Side-chain swaps in a nanobody against a helix-turn-helix regulator

The target was a helix-turn-helix transcriptional regulator from Solirubrobacterales, possibly a single domain of it.

Target sequence: MNAALTPQQALGRAVAERRRTLGLTQEELALRAELHQRWISNVETGRRNPSYSSLRRLARGLTMRTSELVRLAEESDTTSGDG

Starting nanobody, numbered sequentially along the chain: QVQLVESGGGLVQAGGSLRLSCAASGRTDLFLAMGWFRQAPGKEREFVAAIDTIEGSTYYADSVKGRFTISRDNAKNTVYLQMNSLKPEDTAVYYCAARTGVRRNVYDSSSYDYWGQGTQVTVSS

Backbone model:
């Protein structure tokens, strides 16, 4: 079982899951949100901590409130440790 | 494919009311705004009203502010334009439109990716 996720890793999982639910590739989300595809890849893999303004743009590209995206990330933190 | 279908247009006397509906089908889960534009004969299409699908913020042209109300139903597939205190100058074809891009001017028709066929509203004096 993995140790608890970093905040960036938890966010990355929430972004990737929502993006896949919408049926979007990383490239499609990038075009839609006017972000770079590599930037999205880095966020999804936990290698980037986005600025608030970038997070808001990303959440809009995922058709959700920034607060809801953060809530999903926090849920990933609380579900770690499942045996 | 995305389709937008307007209904509720018609002939009404000045001072009257109409309620337009726009039913959306297809990939509506990607819409970031929906709105209404109108075009009178010989004039350019002009903005009337819009609603943000995420935050619910509403936007109106100055000429309709206080008289028209845009709203969206709970299922998020239908948008309405309640038009009160109608005037002859409101006579036009009304078009429903939807936007999928994140950073776009809500007032500019070029920011909208999908359009309905239009419904005629005629206000007689």
């Amino acid at each position: 079982m993995n140790a608890a996720l970093t905040p960036q890793q938890a966010l990355g999982r929430a972004v990737a899951e929502r993006r896949r639910t919408l049926g979007l590739t990383q490239e499609e989300l990038a075009l839609r949100a006017e972000l770079h595809q590599r930037w999205i890849s880095n966020v999804e893999t936990g290698r980037r901590n986005p600025s608030y303004s970038s997070l808001r743009r990303l959440a809009r590209g995922l058709t959700m409130r920034t607060s809801e995206l953060v809530r999903l990330a926090e849920e990933s933190d609380t579900t770690s440790g499942d045996g | 494919q995305v389709q937008l279908v307007e209904s509720g247009g018609g002939l009404v006397q000045a001072g009257g009311s109409l309620r337009l509906s726009c039913a959306a089908s297809g990939r509506t889960d990607l819409f970031l705004a929906m709105g209404w534009f109108r075009q009178a004969p010989g004039k350019e299409r002009e903005f009337v009203a819009a609603i943000d699908t995420i935050e619910g913020s509403t936007y109106y042209a100055d000429s309709v502010k206080g008289r028209f109300t845009i709203s969206r139903d709970n299922a998020k597939n239908t948008v309405y334009l309640q038009m009160n205190s109608l005037k002859p100058e409101d006579t036009a074809v009304y078009y429903c439109a939807a936007r999928t891009g994140v950073r776009r001017n809500v007032y500019d028709s070029s920011s909208y990716d999908y359009w309905g066929q239009g419904t005629q509203v005629t206000v007689s004096s």

All structures and binding effects described here were predicted by computer, and none is an experimental result.

The first variant made four swaps in the nanobody: D29E in CDR1, I54V in CDR2, and T100I and G101L in CDR3. Asp29 and Thr100 had formed backbone hydrogen bonds with target Thr63 and Arg32, respectively. Ile54 had rested on target Thr63, Met64 and Arg65, while Gly101 only grazed target Arg32. The result was a predicted gain, and this variant became the parent sequence. The old contacts at these positions survived, Glu29 reached target Leu22, and Leu101 lay against target Arg32. Binder Leu32 also met that arginine, and binder Glu55 added a backbone hydrogen bond with target Arg65, though binder Arg103 drew away from target Glu34. The extra packing probably helped, but no single swap can take the credit.

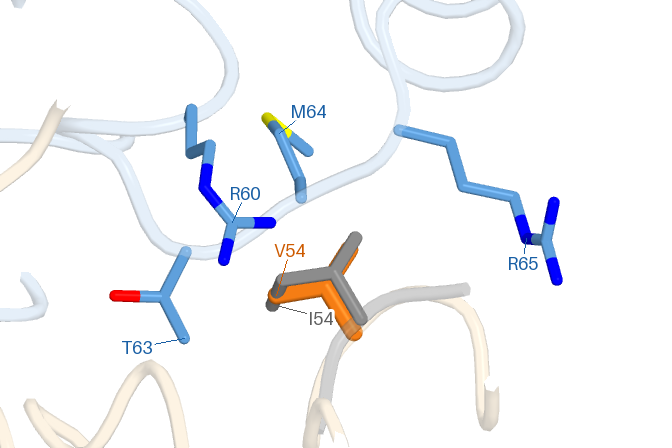
I54V beside target Arg60, Thr63, Met64 and Arg65, with the old side chain gray, the new one orange and target residues blue. Here and below, any dashes link polar atoms that lie close in one sampled model; some don't hold up in repeat predictions, and the text doesn't count them.

Next came L30M, L32M and V54W. Binder Leu30 had nestled against target Leu22, Leu24 and Arg32, binder Leu32 against target Arg32, Arg60 and Thr63, and binder Val54 against target residues 63 to 65. A large predicted loss followed, and the variant could not be placed reliably on the target. Tryptophan may have been too bulky for valine's spot, and flexible methionines may have fitted less snugly than leucines.

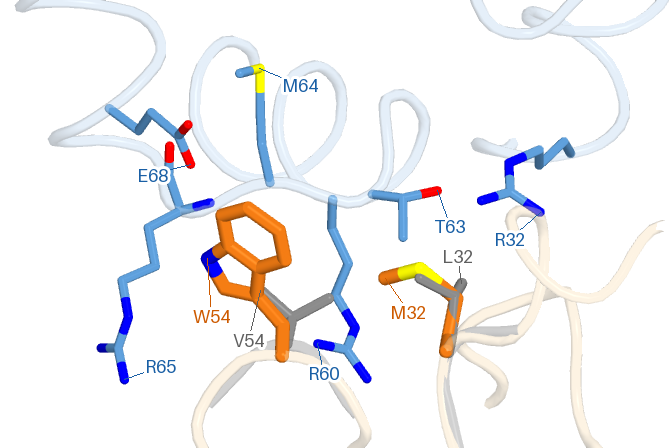
V54W and L32M overlaid on the parent's pose, near target Arg32, Arg60 and residues 63 to 65.

Another variant combined E29F, F31L, E55Q and V102D. Binder Glu29 had contacted target Leu22 and Thr63, and binder Phe31 brushed that threonine. Glu55 had a salt bridge to target Arg65, and Val102 sat against target Ala33 and Arg60. Together the swaps gave a predicted loss. Phe29 and Leu31 behaved much like their predecessors, while Gln55 traded the salt bridge for a hydrogen bond and packing. Asp102 formed a salt bridge with target Arg60 but left Ala33, and binder Leu30 and Leu32 both shed contacts. The new charge pair apparently did not repay what was given up.

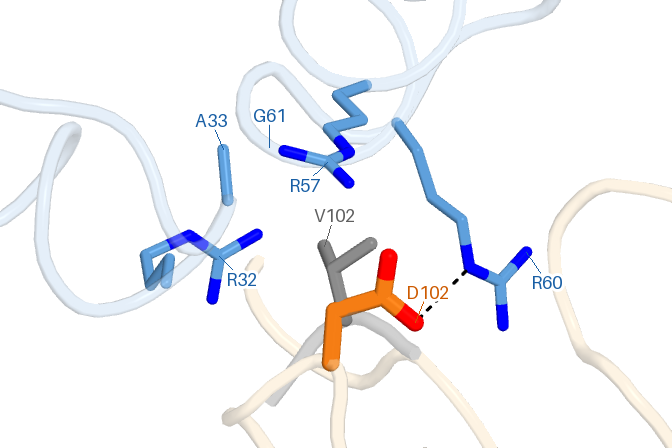
V102D with target Arg32, Ala33, Arg57, Arg60 and Gly61.

V54I and L101R changed the valine lying on target residues 63 to 65 and the leucine lying on target Arg32. Predicted binding was essentially unchanged, so the parent sequence stayed. Ile54 additionally reached target Arg60, Arg101 only skimmed target Arg32, and binder Glu55 lost its backbone hydrogen bond. Small effects may have cancelled, but position 54 seemed to accept either branched residue, and Leu101 did not look indispensable.

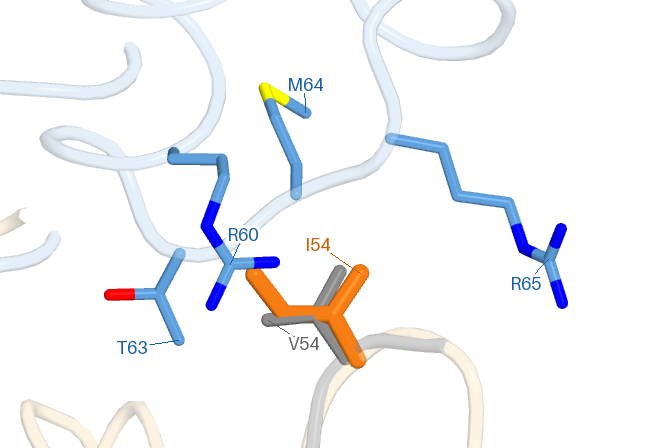
V54I with target Arg60, Thr63, Met64 and Arg65.

R27V, D52F, I100T and R103N were then tried together. Binder Arg27 had hydrogen-bonded to the backbone of target Leu22, and Asp52 had formed a salt bridge with target Arg60. Ile100 bonded through its backbone to target Arg32, and Arg103 hardly reached target Glu34. The predicted loss was large, with no dependable binding geometry. Threonine had already served at position 100, so the likelier causes were the removal of Arg27's hydrogen-bond donor and Asp52's charge.

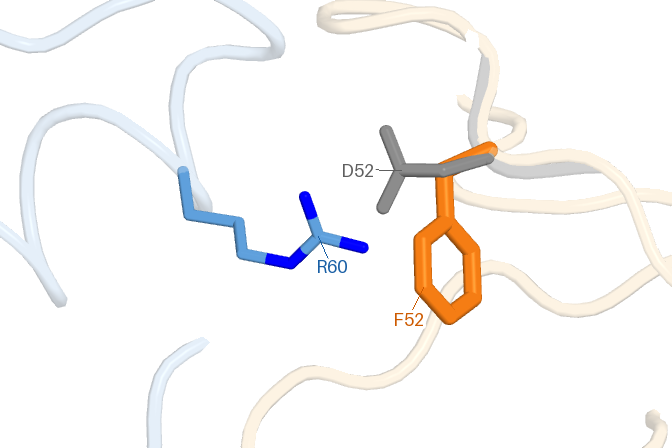
D52F overlaid on the parent's pose, beside target Arg60.

The following variant carried R27N, F31L, L32I and V54A. These replaced the binder's link to the target Leu22 backbone, its faint contact with target Thr63, the leucine among target Arg32, Arg60 and Thr63, and the valine on target residues 63 to 65. It suffered a large predicted loss, and its placement was uncertain. Asparagine has less reach than arginine, isoleucine branches closer to the backbone than leucine, and alanine covers less surface than valine; any of these could have loosened the fit.

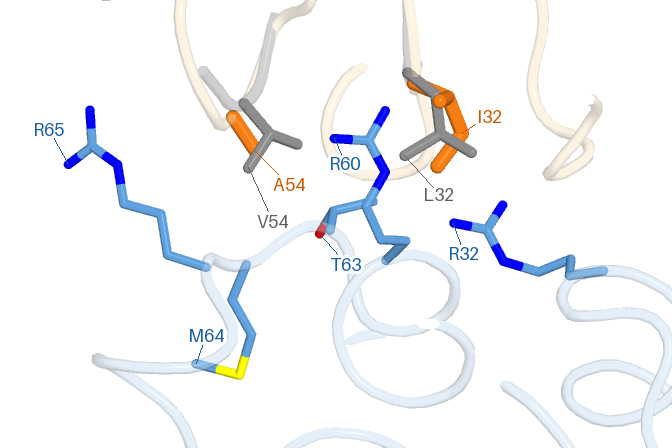
V54A and L32I with target Arg32, Arg60 and residues 63 to 65.

E29D and L101G restored two starting residues, alongside Y107R in CDR3. Binder Glu29 had touched target Leu22 and Thr63, Leu101 had touched target Arg32, and Tyr107 had no consistent partner. This came out as a predicted loss. Asp29 and Gly101 made only glancing contact, and Arg107 found no partner either. Shortening the two contacting side chains was the likely cost, which suggested that at least one had contributed to the first variant's gain.

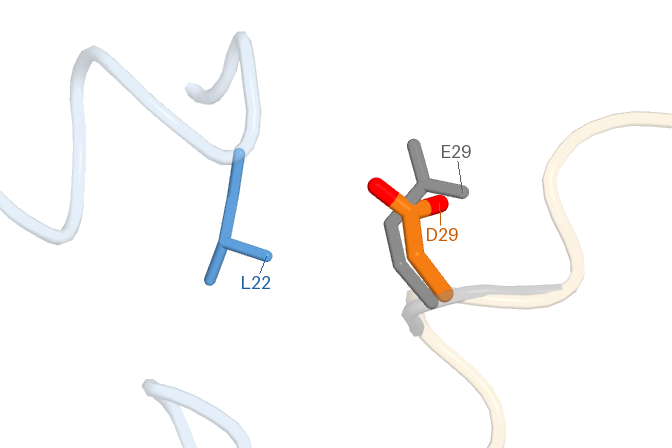
E29D beside target Leu22.

L30W and V102N altered two hydrophobic binder residues, each also backbone-bonded to target Arg32. Leu30 had lain against target Leu22, Leu24 and Arg32, and Val102 against target Ala33 and Arg60. The pair produced a predicted loss. Trp30 kept both leucine contacts and added a hydrogen bond to the target Leu22 backbone, but stopped packing against Arg32. Asn102 lost its backbone bond and nearly all contact, although binder Glu55 picked up a salt bridge with target Arg56. As with aspartate, a polar side chain at 102 seemed a poor substitute for valine.

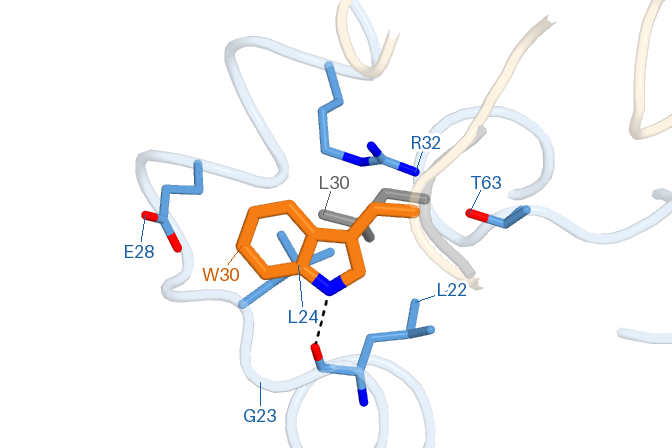
L30W with target Leu22, Gly23, Leu24, Glu28, Arg32 and Thr63.

L30R, F31Y and D52N came next. Binder Leu30 had occupied the patch formed by target Leu22, Leu24 and Arg32, Phe31 had grazed target Thr63, and Asp52 had paired with target Arg60. No convincing complex emerged, and the predicted loss was large. Arginine at 30 would bring positive charge to a greasy patch beside another arginine, while asparagine at 52 would keep aspartate's shape without its charge. Either could account for the result.

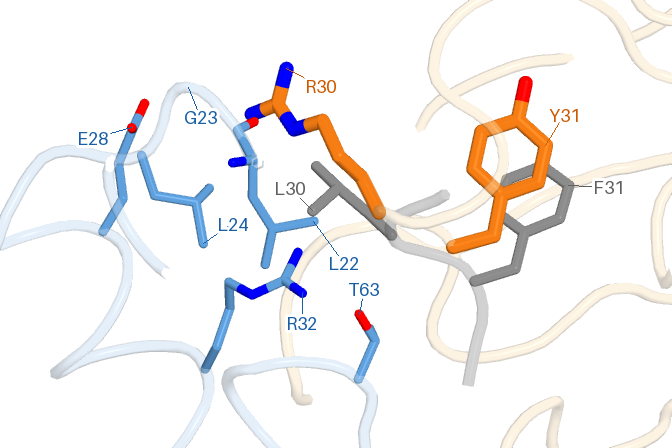
L30R and F31Y with target Leu22, Gly23, Leu24, Glu28, Arg32 and Thr63.

R99L and I100T both lay in CDR3. Binder Arg99 had sat near the similarly charged target Arg60, and Ile100 had its backbone bond to target Arg32. This pair brought a predicted gain and became the parent sequence. Leu99 made no lasting contact, Thr100 kept the backbone bond, and binder Arg104 formed a salt bridge with target Glu34. Relief of repulsion is a plausible explanation: a swap can help without touching the target if it removes an unfavorable charge.

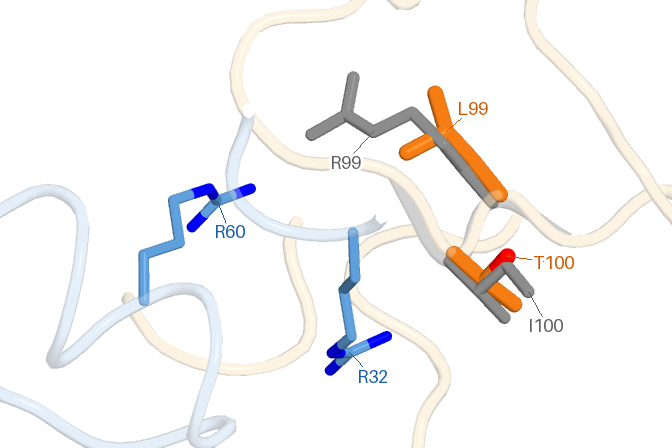
I100T and R99L with target Arg32 and Arg60.

In the new parent sequence, E55W, L101E and R103W replaced a glutamate salt-bridged to target Arg65, a leucine against target Arg32, and an arginine pressed against target Arg57. The outcome was a large predicted loss, without a trustworthy pose. Removing the like-charge pair at 103 might have been expected to help, but the lost salt bridge, the new charge at 101 or the bulk of the tryptophans presumably outweighed any benefit.

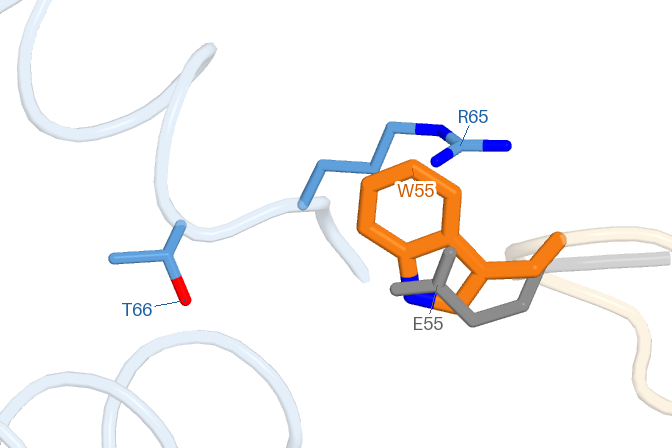
E55W overlaid on the parent's pose, near target Arg65 and Thr66.

T53L, T100I and R103G were tested on the same parent. Binder Thr53 in CDR2 had no regular partner, Thr100 was backbone-bonded to target Arg32, and Arg103 lay against positively charged target Arg57. A predicted gain made this the parent sequence. Neither Leu53 nor Gly103 engaged the target, and Ile100 retained the bond. Removing another arginine from an arginine-rich surface probably helped, though the contacts leave Leu53's role unexplained. Position 100 had now changed in both directions within improved variants, consistent with its backbone mattering more than its side chain.

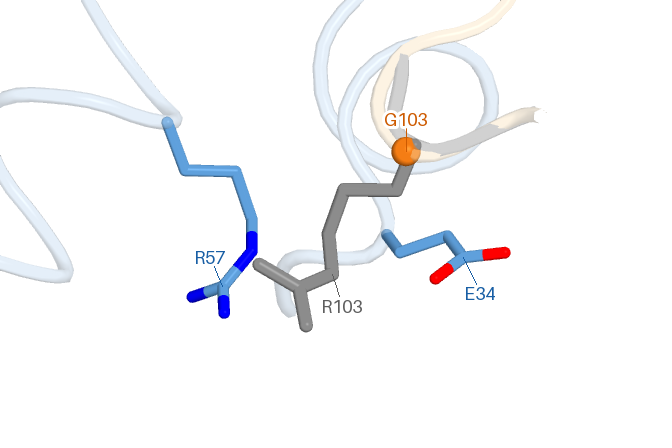
R103G with target Glu34 and Arg57.

R27G and L32D targeted CDR1, where binder Arg27 had hydrogen-bonded to the backbone of target Leu22 and Gly23, and binder Leu32 had lain among target Arg32, Arg60 and Thr63. They caused a large predicted loss and left the binding mode unresolved. Glycine has no side chain to make those bonds. Aspartate might seem suited to nearby arginines, but their stems are hydrocarbon, and leucine may have been exploiting that surface.

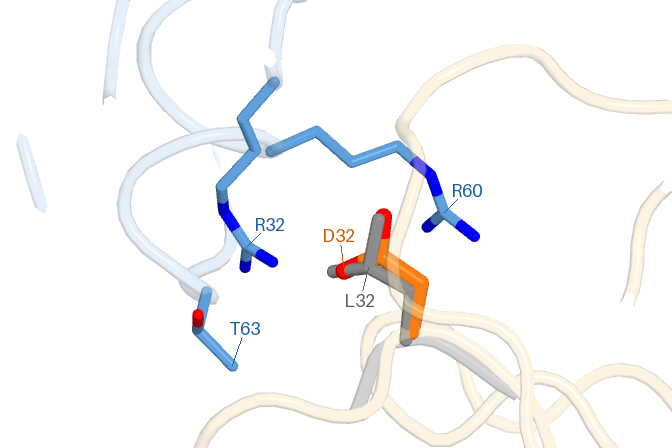
L32D overlaid on the parent's pose, with target Arg32, Arg60 and Thr63.

A further variant joined D52T, V54I, E55D and L101E. Binder Asp52 and Glu55 had formed salt bridges with target Arg60 and Arg65, Val54 had covered target residues 63 to 65, and Leu101 had leaned on target Arg32. Here the predicted loss was large and the pose doubtful. Isoleucine had been tolerated at 54, so suspicion fell on the uncharged Thr52, the shorter Asp55 and the charged Glu101.

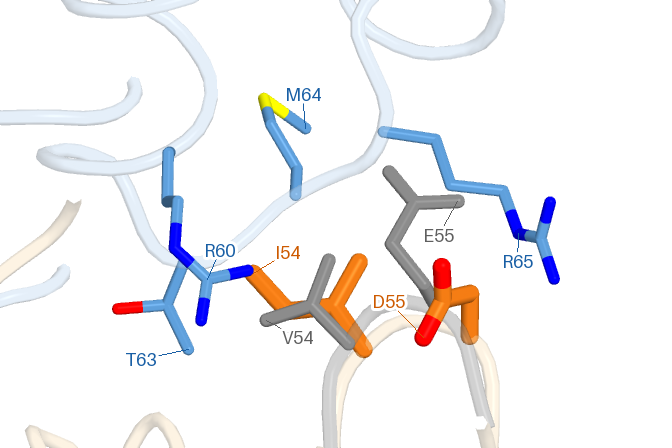
V54I and E55D overlaid on the parent's pose, with target Arg60, Thr63, Met64 and Arg65.

Y107R and S109E changed CDR3 residues that had no persistent contact with the target. There was no appreciable predicted change, and the parent sequence was retained. The new residues also stayed clear of the target, supporting the idea that the earlier loss involving Y107R came from its companion swaps.

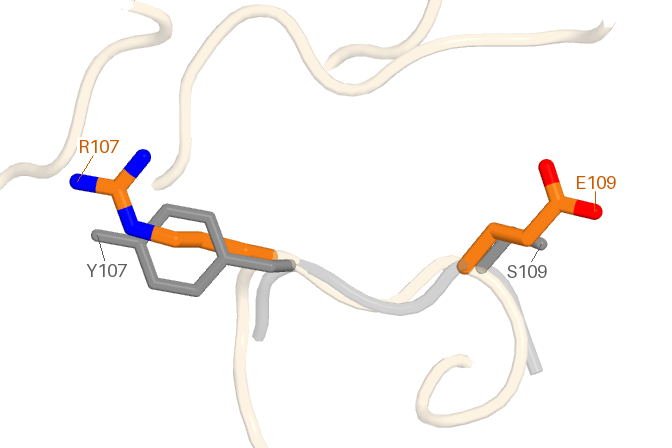
Y107R and S109E, with no target residue near enough to be drawn.

L32V and E55W replaced the binder leucine among target Arg32, Arg60 and Thr63 and the glutamate paired with target Arg65. A large predicted loss resulted. Val32 reached only target Arg60, Trp55 merely brushed the surface, and binder Val102 no longer rested against target Arg32. Valine was probably too short to span the site, and tryptophan's size did not make up for the missing salt bridge and backbone bond.

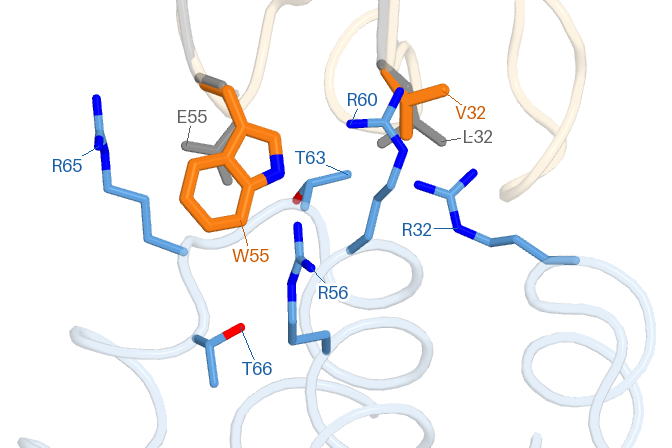
E55W and L32V with target Arg32, Arg56, Arg60, Thr63, Arg65 and Thr66.

L32I and D52N made subtler changes to the same binder leucine and to the aspartate paired with target Arg60. The predicted loss was large. Ile32 only grazed target Arg32 and Arg60, Asn52 lost contact, and binder Val102 again slipped off target Arg32. Both swaps preserved size, suggesting that leucine's exact shape, aspartate's charge or both were needed.

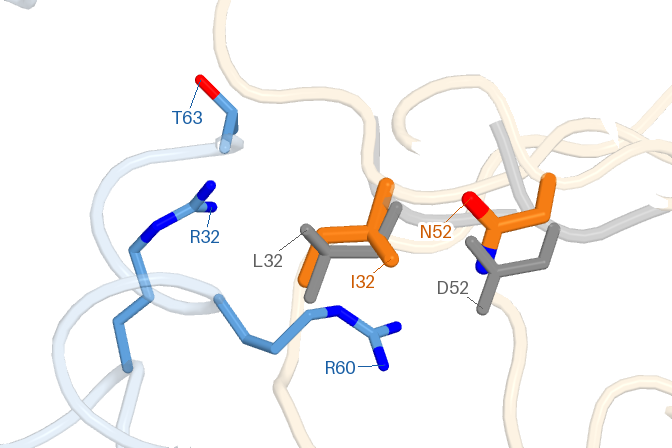
L32I and D52N with target Arg32, Arg60 and Thr63.

L30Q, D52Y and L101N replaced the binder leucine on target Leu22, Leu24 and Arg32, the aspartate facing target Arg60, and the other leucine beside target Arg32. This led to a large predicted loss, with no well-defined complex. Putting polar amides on packing surfaces while removing a salt bridge likely weakened several parts of the interface at once.

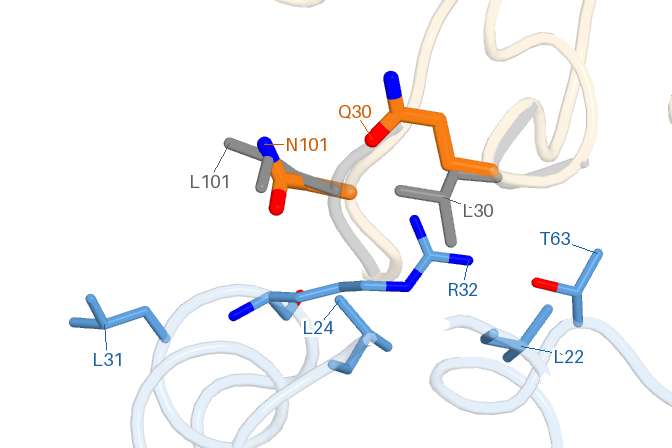
L30Q and L101N overlaid on the parent's pose, with target Leu22, Leu24, Leu31, Arg32 and Thr63.

The best design carried D29E, T53L, I54V, R99L, T100I, G101L and R103G. It showed a large predicted gain over the starting nanobody, and its interface was modelled with confidence.

Final sequence: QVQLVESGGGLVQAGGSLRLSCAASGRTELFLAMGWFRQAPGKEREFVAAIDLVEGSTYYADSVKGRFTISRDNAKNTVYLQMNSLKPEDTAVYYCAALILVGRNVYDSSSYDYWGQGTQVTVSS

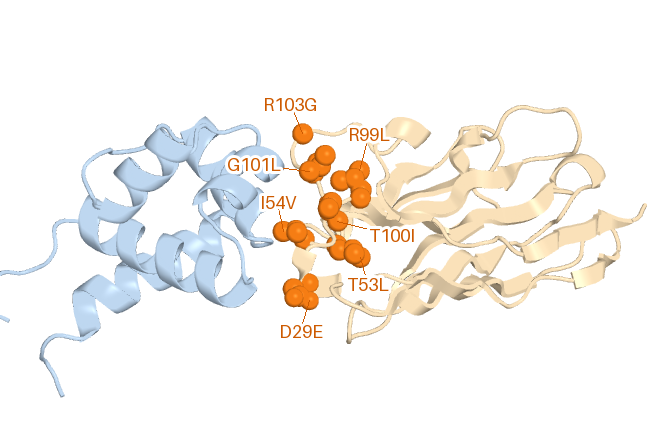
The whole final complex, with the target pale blue, the binder pale orange and side chains that differ from the start as orange spheres.

For this target, the predictions favor hydrophobic side chains fitted among its leucines and arginines: binder Leu30 against target Leu22, Leu24 and Arg32, binder Leu32 against target Arg32, Arg60 and Thr63, and binder Val102 against target Arg32, Ala33, Arg57 and Arg60. Valine or isoleucine suited binder position 54, and Glu29 and Leu101 added packing. The favored polar contacts were binder Asp52 with target Arg60, binder Glu55 with target Arg65, binder Arg104 with target Glu34, and binder Arg27 with the target backbone at Leu22 and Gly23. Backbone bonds from binder positions 30, 100 and 102 also held target Arg32.

The predictions argue against arginine at binder positions 99 and 103, near target Arg60 and Arg57, and against removing the acids at 52 and 55, putting polar residues at 30 or 102, or reshaping Leu32. Every variant changed several residues, so these preferences remain inferences from recurring patterns.